# Nanobody mutations at a bacterial type I secretion domain

The nanobody covered parts of two helices and the C-terminal tail of its target, a bacterial type I secretion C-terminal target domain (VC_A0849 subclass). This surface mixed aromatic side chains with small polar and charged ones.

Target sequence: MELMDFYNAIGENYDLLLSRLLSSDRIEKYLTIFFSENSIADLKNQIINNEFQSAINTAHTLKGVTSTLGFDRLASDICVIHGVLKNNETEKAGILCQKIVEEYERIYKLWCNIHSKDGVL

Starting nanobody: QVQLQESGGGLVQAGGSLRLSCTTSGFTDSIFFVSWFRQAPGEEREFVGRIFLRGDVTRYADSVKGRFTISRDNAKNTFYLQMNSLKTEDTAVYYCAARLRGSTEAYWGQGTQVTVSS

The two are predicted to dock like this:
């Protein structure tokens, strides 16, 4: 599965992303870093452990990162949970977090199937 | 730093099997994925397969799919490449490589020779 096929499969605009980041190699590197850090799991754990200030900070960073990577639907949901967390709506935050984690894991599994060029390492 | 060392290479007849090992040391808890590559003389390095440690998700090049299997033993910090139904075109130096979490660089082993005779 090529990088464009991956973005099409998740319903995102690869051509727009490529026009912004200018290099498929750069996009692949940023994706690898994003999935290797697994910050969505940090957000989930912070909410579960009632570490809500940390969760607010993590959601803020994730909003920027996911938008930069062209995950617009995920970034939109993260924007919503960021606001919900700032308003102390913890039950709603838990429901939104489950949705975010499910979408993230789906995207991650699709990403694992991208064909690597020799230089992807 | 993580360090990788391959072993288990050798001479095997076509149709045979061989298991390669990739032993890791150093910052092994930070490994995101391990890949196997191979390179025959005069050819470019070819992707063989990869294991992502989160979820043990594996993927393989089409040329080896169904014949090769990647696994790991966490207690031994070792990754395995089980090669079955070997063909003469599988003759190459095999390398393992690791990518660490948050890193843009790969860490490579020294390689191990696999020779498949007809």
């Amino acid at each position: 599965m090529e990088l464009m096929d991956f973005y099409n499969a998740i319903g995102e605009n690869y051509d727009l992303l490529l026009s912004r980041l200018l290099s498929s190699d750069r996009i692949e590197k940023y994706l690898t870093i994003f999935f290797s850090e697994n910050s969505i799991a940090d957000l989930k754990n912070q909410i579960i452990n009632n570490e809500f200030q940390s969760a607010i900070n993590t959601a803020h960073t994730l909003k920027g990162v996911t938008s930069t990577l062209g995950f617009d639907r995920l970034a939109s949901d993260i924007c919503v949970i960021h606001g919900v967390l700032k308003n102390n709506e913890t039950e709603k935050a838990g429901i939104l977090c489950q949705k975010i984690v499910e979408e993230y894991e789906r995207i991650y599994k699709l990403w694992c199937n991208i064909h690597s060029k020799d230089g992807v390492l | 730093q993580v360090q990788l060392q391959e072993s288990g290479g050798g001479l095997v007849q076509a149709g045979g099997s061989l298991r390669l090992s990739c032993t890791t040391s150093g910052f092994t808890d930070s490994i995101f994925f391990v890949s196997w590559f191979r390179q025959a003389p005069g050819e470019e390095r070819e992707f063989v397969g990869r294991i992502f440690l989160r979820g043990d998700v594996t993927r393989y090049a089409d040329s080896v799919k169904g014949r090769f299997t990647i696994s790991r033993d966490n207690a031994k910090n070792t990754f395995y490449l089980q090669m079955n139904s070997l063909k003469t075109e599988d003759t190459a130096v095999y390398y393992c490589a690791a990518r660490l979490r948050g890193s843009t660089e790969a860490y490579w082993g020294q390689g191990t020779q696999v020779t498949v005779s007809s």

All structures, and each mutation's effect on binding, were computed rather than measured. Residues are numbered sequentially along each chain, not by an antibody scheme. Each candidate was made from, and compared with, the best design so far, called the template.

## 1. S103T

S103T, in CDR3, was predicted to be tolerated, and the template stayed unchanged. Neither serine nor threonine made steady contact with the target, so the extra methyl group apparently had nothing to engage.

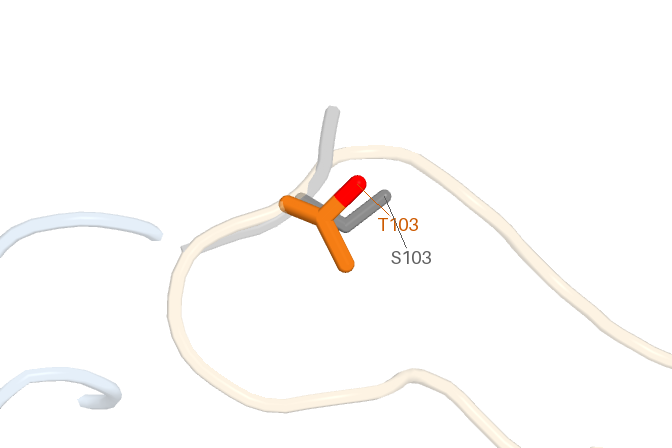
S103T, with the old side chain gray and the new one orange; target residues, blue elsewhere, are too distant to be drawn. Dashes in these pictures mark polar contacts in a single prediction; a bond that most other predictions lack is treated as absent in the text.

## 2. R99P

R99P, also in CDR3, was predicted to destabilize the complex greatly. Arginine had only grazed target T32 and L121, and proline grazed just the latter. Binder F32 and R54 also lost some packing, suggesting that proline's rigid backbone disturbed the surrounding loops.

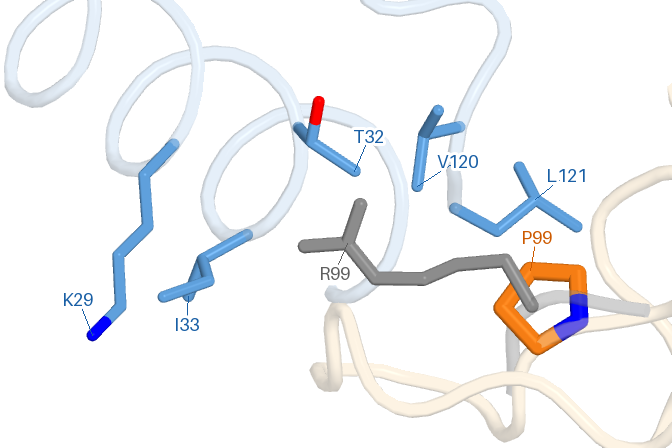
R99P beside target T32, V120 and L121.

## 3. F32S

The CDR1 mutation F32S brought a large predicted loss. The phenyl ring had spanned both helices, resting against target T32, F35, S36, Y108 and W111. Serine reached only S36, probably leaving the aromatic patch poorly covered.

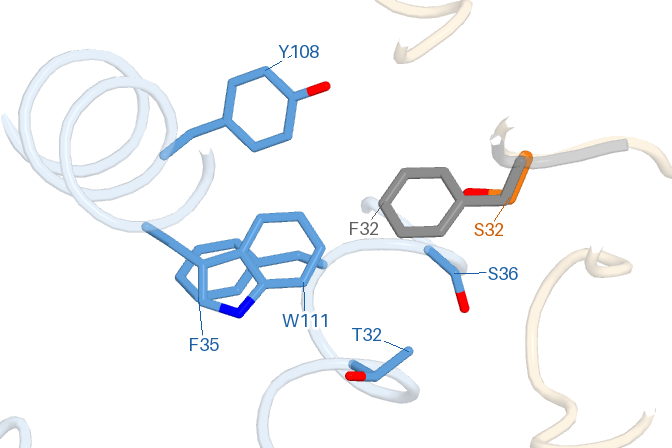
F32S among target T32, F35, S36, Y108 and W111.

## 4. G55D

G55D, in CDR2, was predicted to stabilize the complex, and this candidate became the template. Glycine had made no steady contact, whereas aspartate formed a salt bridge with target K109. That pairing plausibly outweighed the costs to binder R54, which lost hydrogen bonds to target N38 and Y104 and came near the like charge of K109.

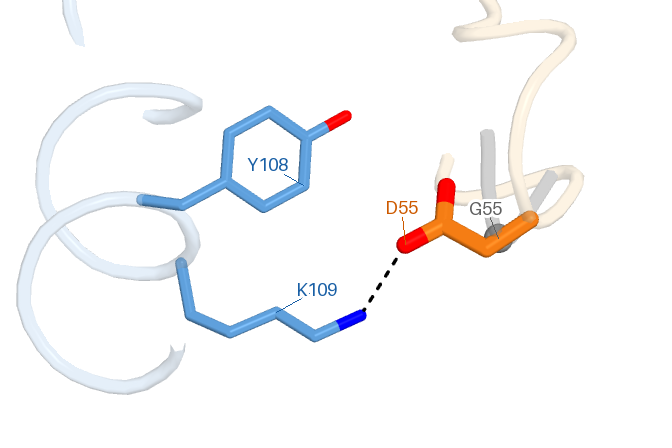
G55D with target Y108 and K109.

## 5. F52V

With F52V in CDR2, the nanobody was expected to be a much weaker binder. Phenylalanine had lain against target W111 and C112, while valine merely brushed target Y108. Although hydrophobic, valine seemed too short to replace the ring.

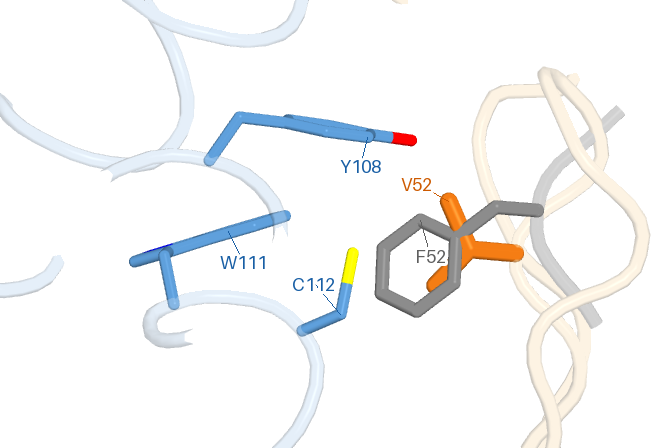
F52V near target Y108, W111 and C112.

## 6. R99V

R99V gave a predicted gain and joined G55D in the template. In the preceding template, this CDR3 arginine had packed against target T32 and L121, which valine touched only lightly, so the direct contacts did not explain the gain. Elsewhere, binder R50 gained a hydrogen bond to the backbone of target V120, and binder R54 regained its bond to target N38. Valine may have let the loops settle without proline's backbone constraint.

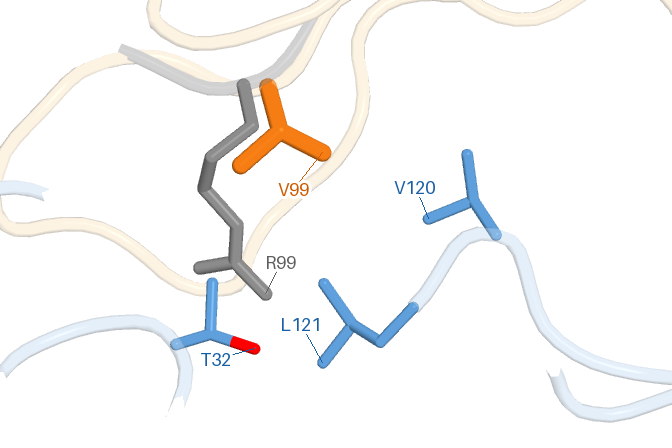
R99V with target T32, V120 and L121.

## 7. D55V

By the model, D55V made the nanobody far less likely to bind. The CDR2 aspartate by now only skimmed target Y108 and K109. Valine packed against both, but binder R54 lost its hydrogen bond to target N38. Closer packing was apparently a poor substitute for a negative charge near the lysine, and a β-branched residue may also have strained the loop.

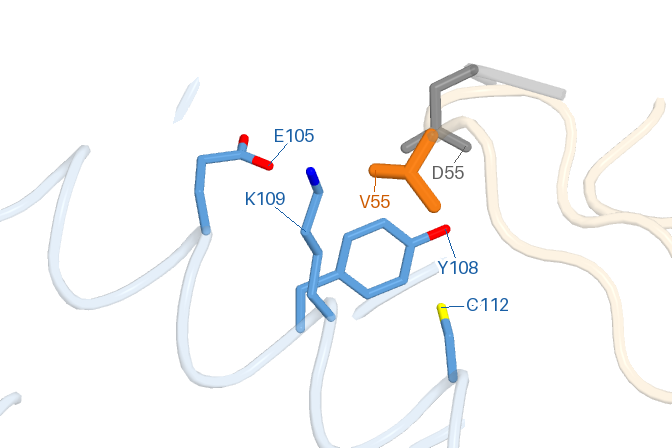
D55V beside target E105, Y108, K109 and C112.

## 8. S103N

S103N was predicted to be neutral and was not kept. Serine and asparagine both made only glancing contact with target T32 and I33. Together with S103T, this suggested a CDR3 position indifferent to which small polar residue it held.

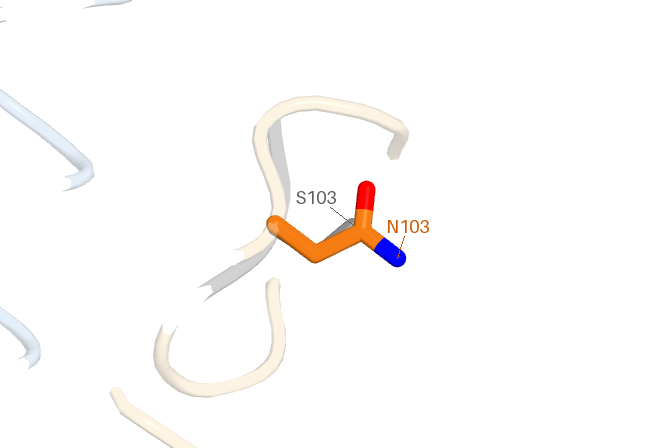
S103N, with no target residue near enough to be drawn.

## 9. S35I

S35I, in CDR1, was predicted to be highly damaging. Serine had lightly touched target V120, and isoleucine made no steady contact. Binder R50 exchanged its hydrogen bond to the backbone of V120 for bonds to that of target C112 and I114, while binder R54 lost its bond to target N38. The added bulk may have acted indirectly, by displacing neighbours.

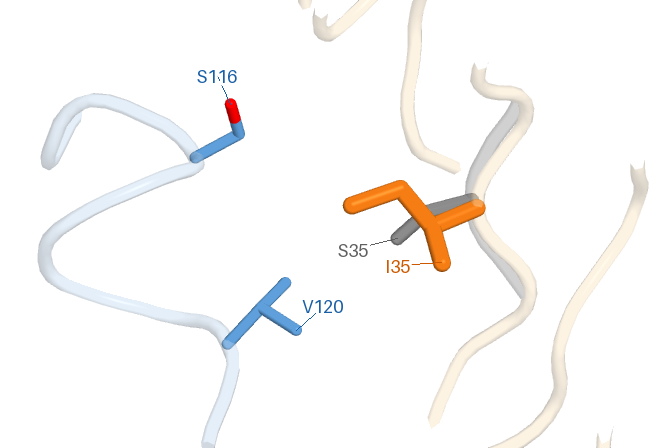
S35I with target S116 and V120.

## 10. L53P and R54P

Together, the CDR2 mutations L53P and R54P produced a large predicted loss. Position 53 had no steady contact before or after. R54, however, had hydrogen-bonded to target N38, formed a salt bridge with target E105 and leaned on target Y108, and proline did none of this. Consecutive prolines could also have reshaped the loop, so the loss could not be assigned to either mutation alone.

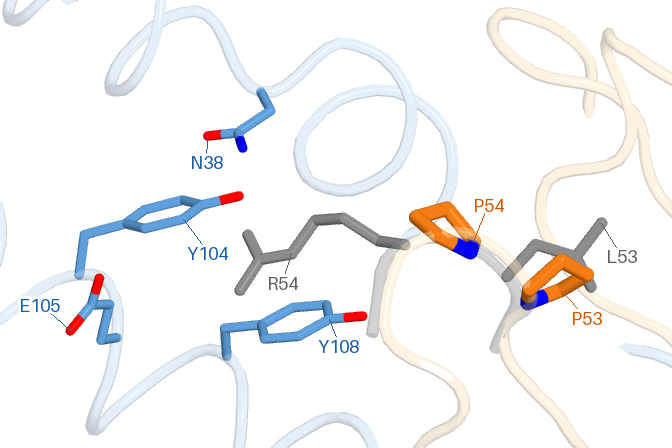
L53P and R54P near target N38, Y104, E105 and Y108.

## 11. F52W and D55F

The candidate carrying F52W and D55F in CDR2 was expected to be a far weaker binder. Tryptophan kept the contacts with target W111 and C112 and added S116, while the new phenylalanine packed against target E105, Y108 and K109. However, binder R54 lost its salt bridge to E105. Crowding or the removal of aspartate's charge may have been responsible, but the two mutations were not tested separately.

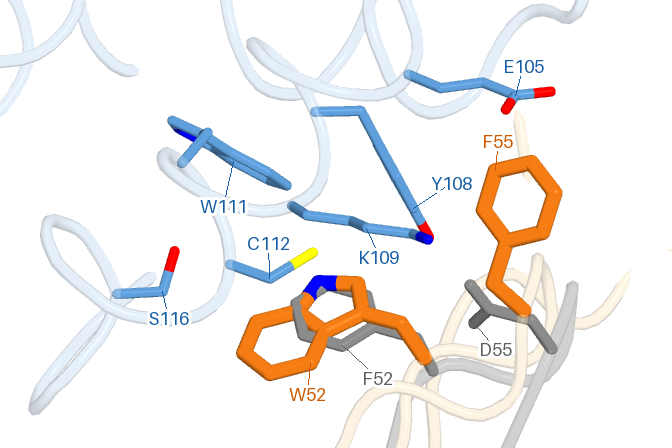
F52W and D55F among target E105, Y108, K109, W111, C112 and S116.

## 12. F32Y

F32Y, in CDR1, was predicted to destabilize the complex. Tyrosine still lay against target F35, S36 and W111 and added a hydrogen bond to the F35 backbone, but lost the packing on target T32. Burying a hydroxyl group costs its interactions with water, and the new bond may not have repaid that cost.

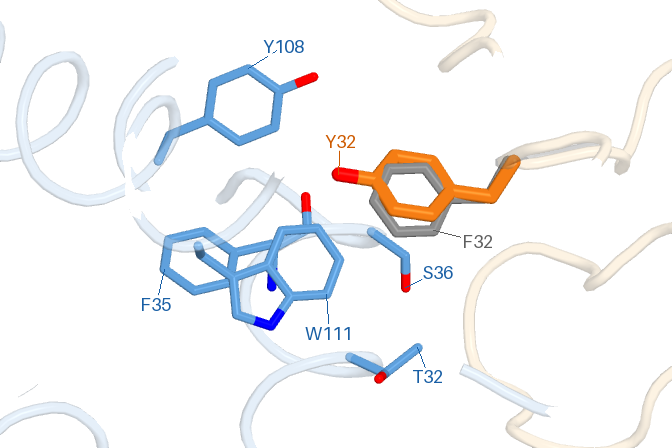
F32Y with target T32, F35, S36, Y108 and W111.

## 13. R101L

A large predicted loss followed R101L in CDR3. Both side chains rested on target S36, so the local contact offered no explanation. Farther away, binder R50 and R54 lost their hydrogen bonds to target V120 and N38, respectively, hinting at a wider shift.

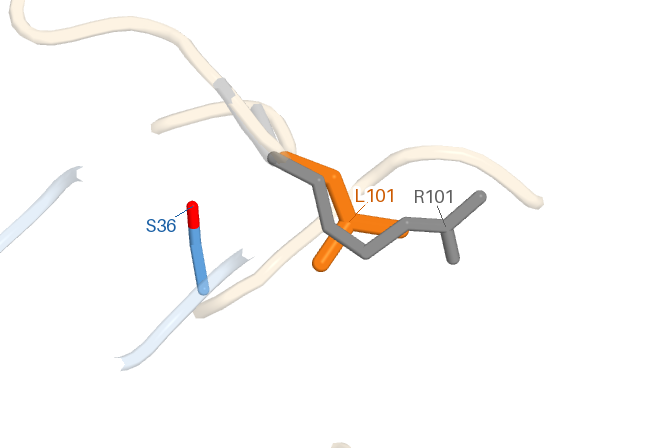
R101L beside target S36.

## 14. R50Y

R50Y, in CDR2, left the nanobody much less likely to bind, by the model. Arginine had hydrogen-bonded to the backbone of target V120 and L121 in the tail. The mutant could not be placed reliably on the target, so its contacts were unknown. Arginine's flexible side chain can donate hydrogen bonds to several backbone oxygens, a role tyrosine probably could not fill.

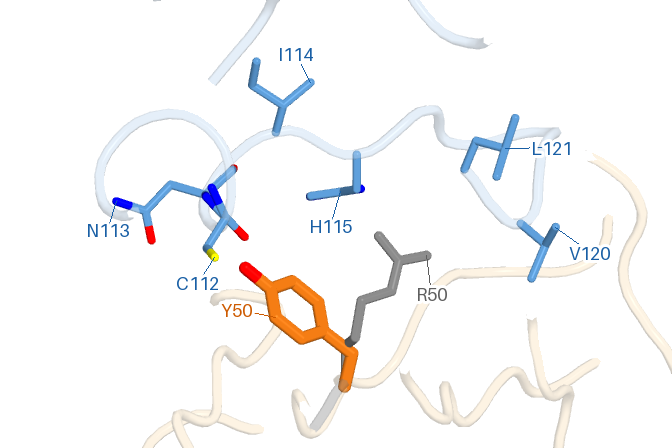
R50Y laid onto the template's pose, with target C112, N113, I114, H115, V120 and L121.

## 15. A106I

The CDR3 mutation A106I was predicted to be tolerated but was not carried forward. Alanine and isoleucine both sat against target V120. There seemed to be room for a larger hydrophobic group, but no reward for it.

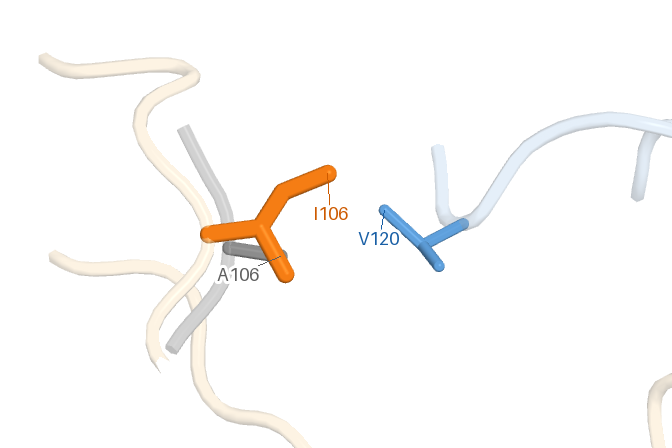
A106I next to target V120.

## 16. V57I and R59V

The CDR2 pair V57I and R59V was predicted to be advantageous and entered the template. At position 57, valine had only brushed target C112, whereas isoleucine packed against both it and target K109. At position 59, valine kept contact with target N113 but gave up arginine's hydrogen bonds to that residue's backbone and to target H115. Binder framework residues F37 and R45 also engaged target G119. Better packing may have outweighed the lost bonds, though neither mutation could be credited alone.

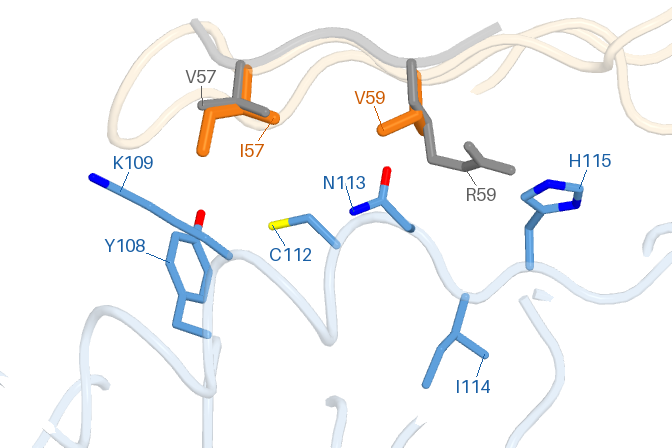
V57I and R59V with target K109, C112, N113 and H115.

## The best design and what the target favored

The best design carried G55D, V57I, R59V and R99V, and was expected to be a much stronger binder than the start. Its interface was predicted with confidence.

Final sequence: QVQLQESGGGLVQAGGSLRLSCTTSGFTDSIFFVSWFRQAPGEEREFVGRIFLRDDITVYADSVKGRFTISRDNAKNTFYLQMNSLKTEDTAVYYCAAVLRGSTEAYWGQGTQVTVSS

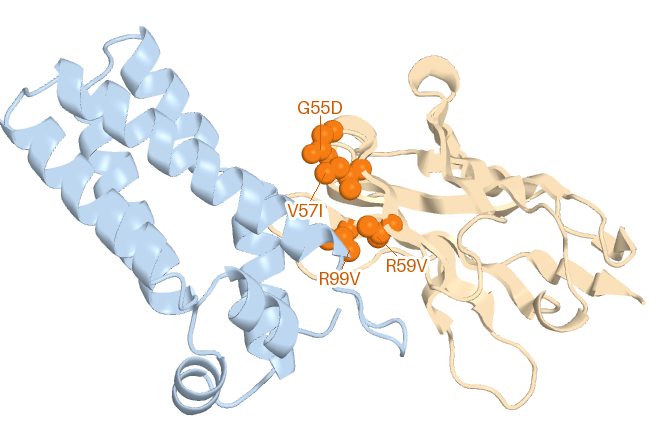
The whole final complex, with the target pale blue, the binder pale orange and the side chains that differ from the start as orange spheres.

The predictions favored phenylalanine at binder positions 32 and 52, covering the patch around target F35, W111 and C112. Around that core, they favored arginine at position 50 to hold the backbone of the target's tail, and at 101 beside target S36, for less clear reasons. Binder R54 linked target N38, E105 and Y108, although it was never mutated alone. Position 55 suited aspartate, near target Y108 and K109, while aliphatic residues suited position 99 (valine) and the pair 57 and 59 (isoleucine and valine). Positions 103 and 106 tolerated the changes tried.

The predictions argued against shrinking either core ring, adding a hydroxyl at binder position 32, placing bulk at 35 or a hydrophobic residue at 55, and introducing proline at 99 or at 53 and 54 together. Additional contacts alone did not ensure a predicted gain.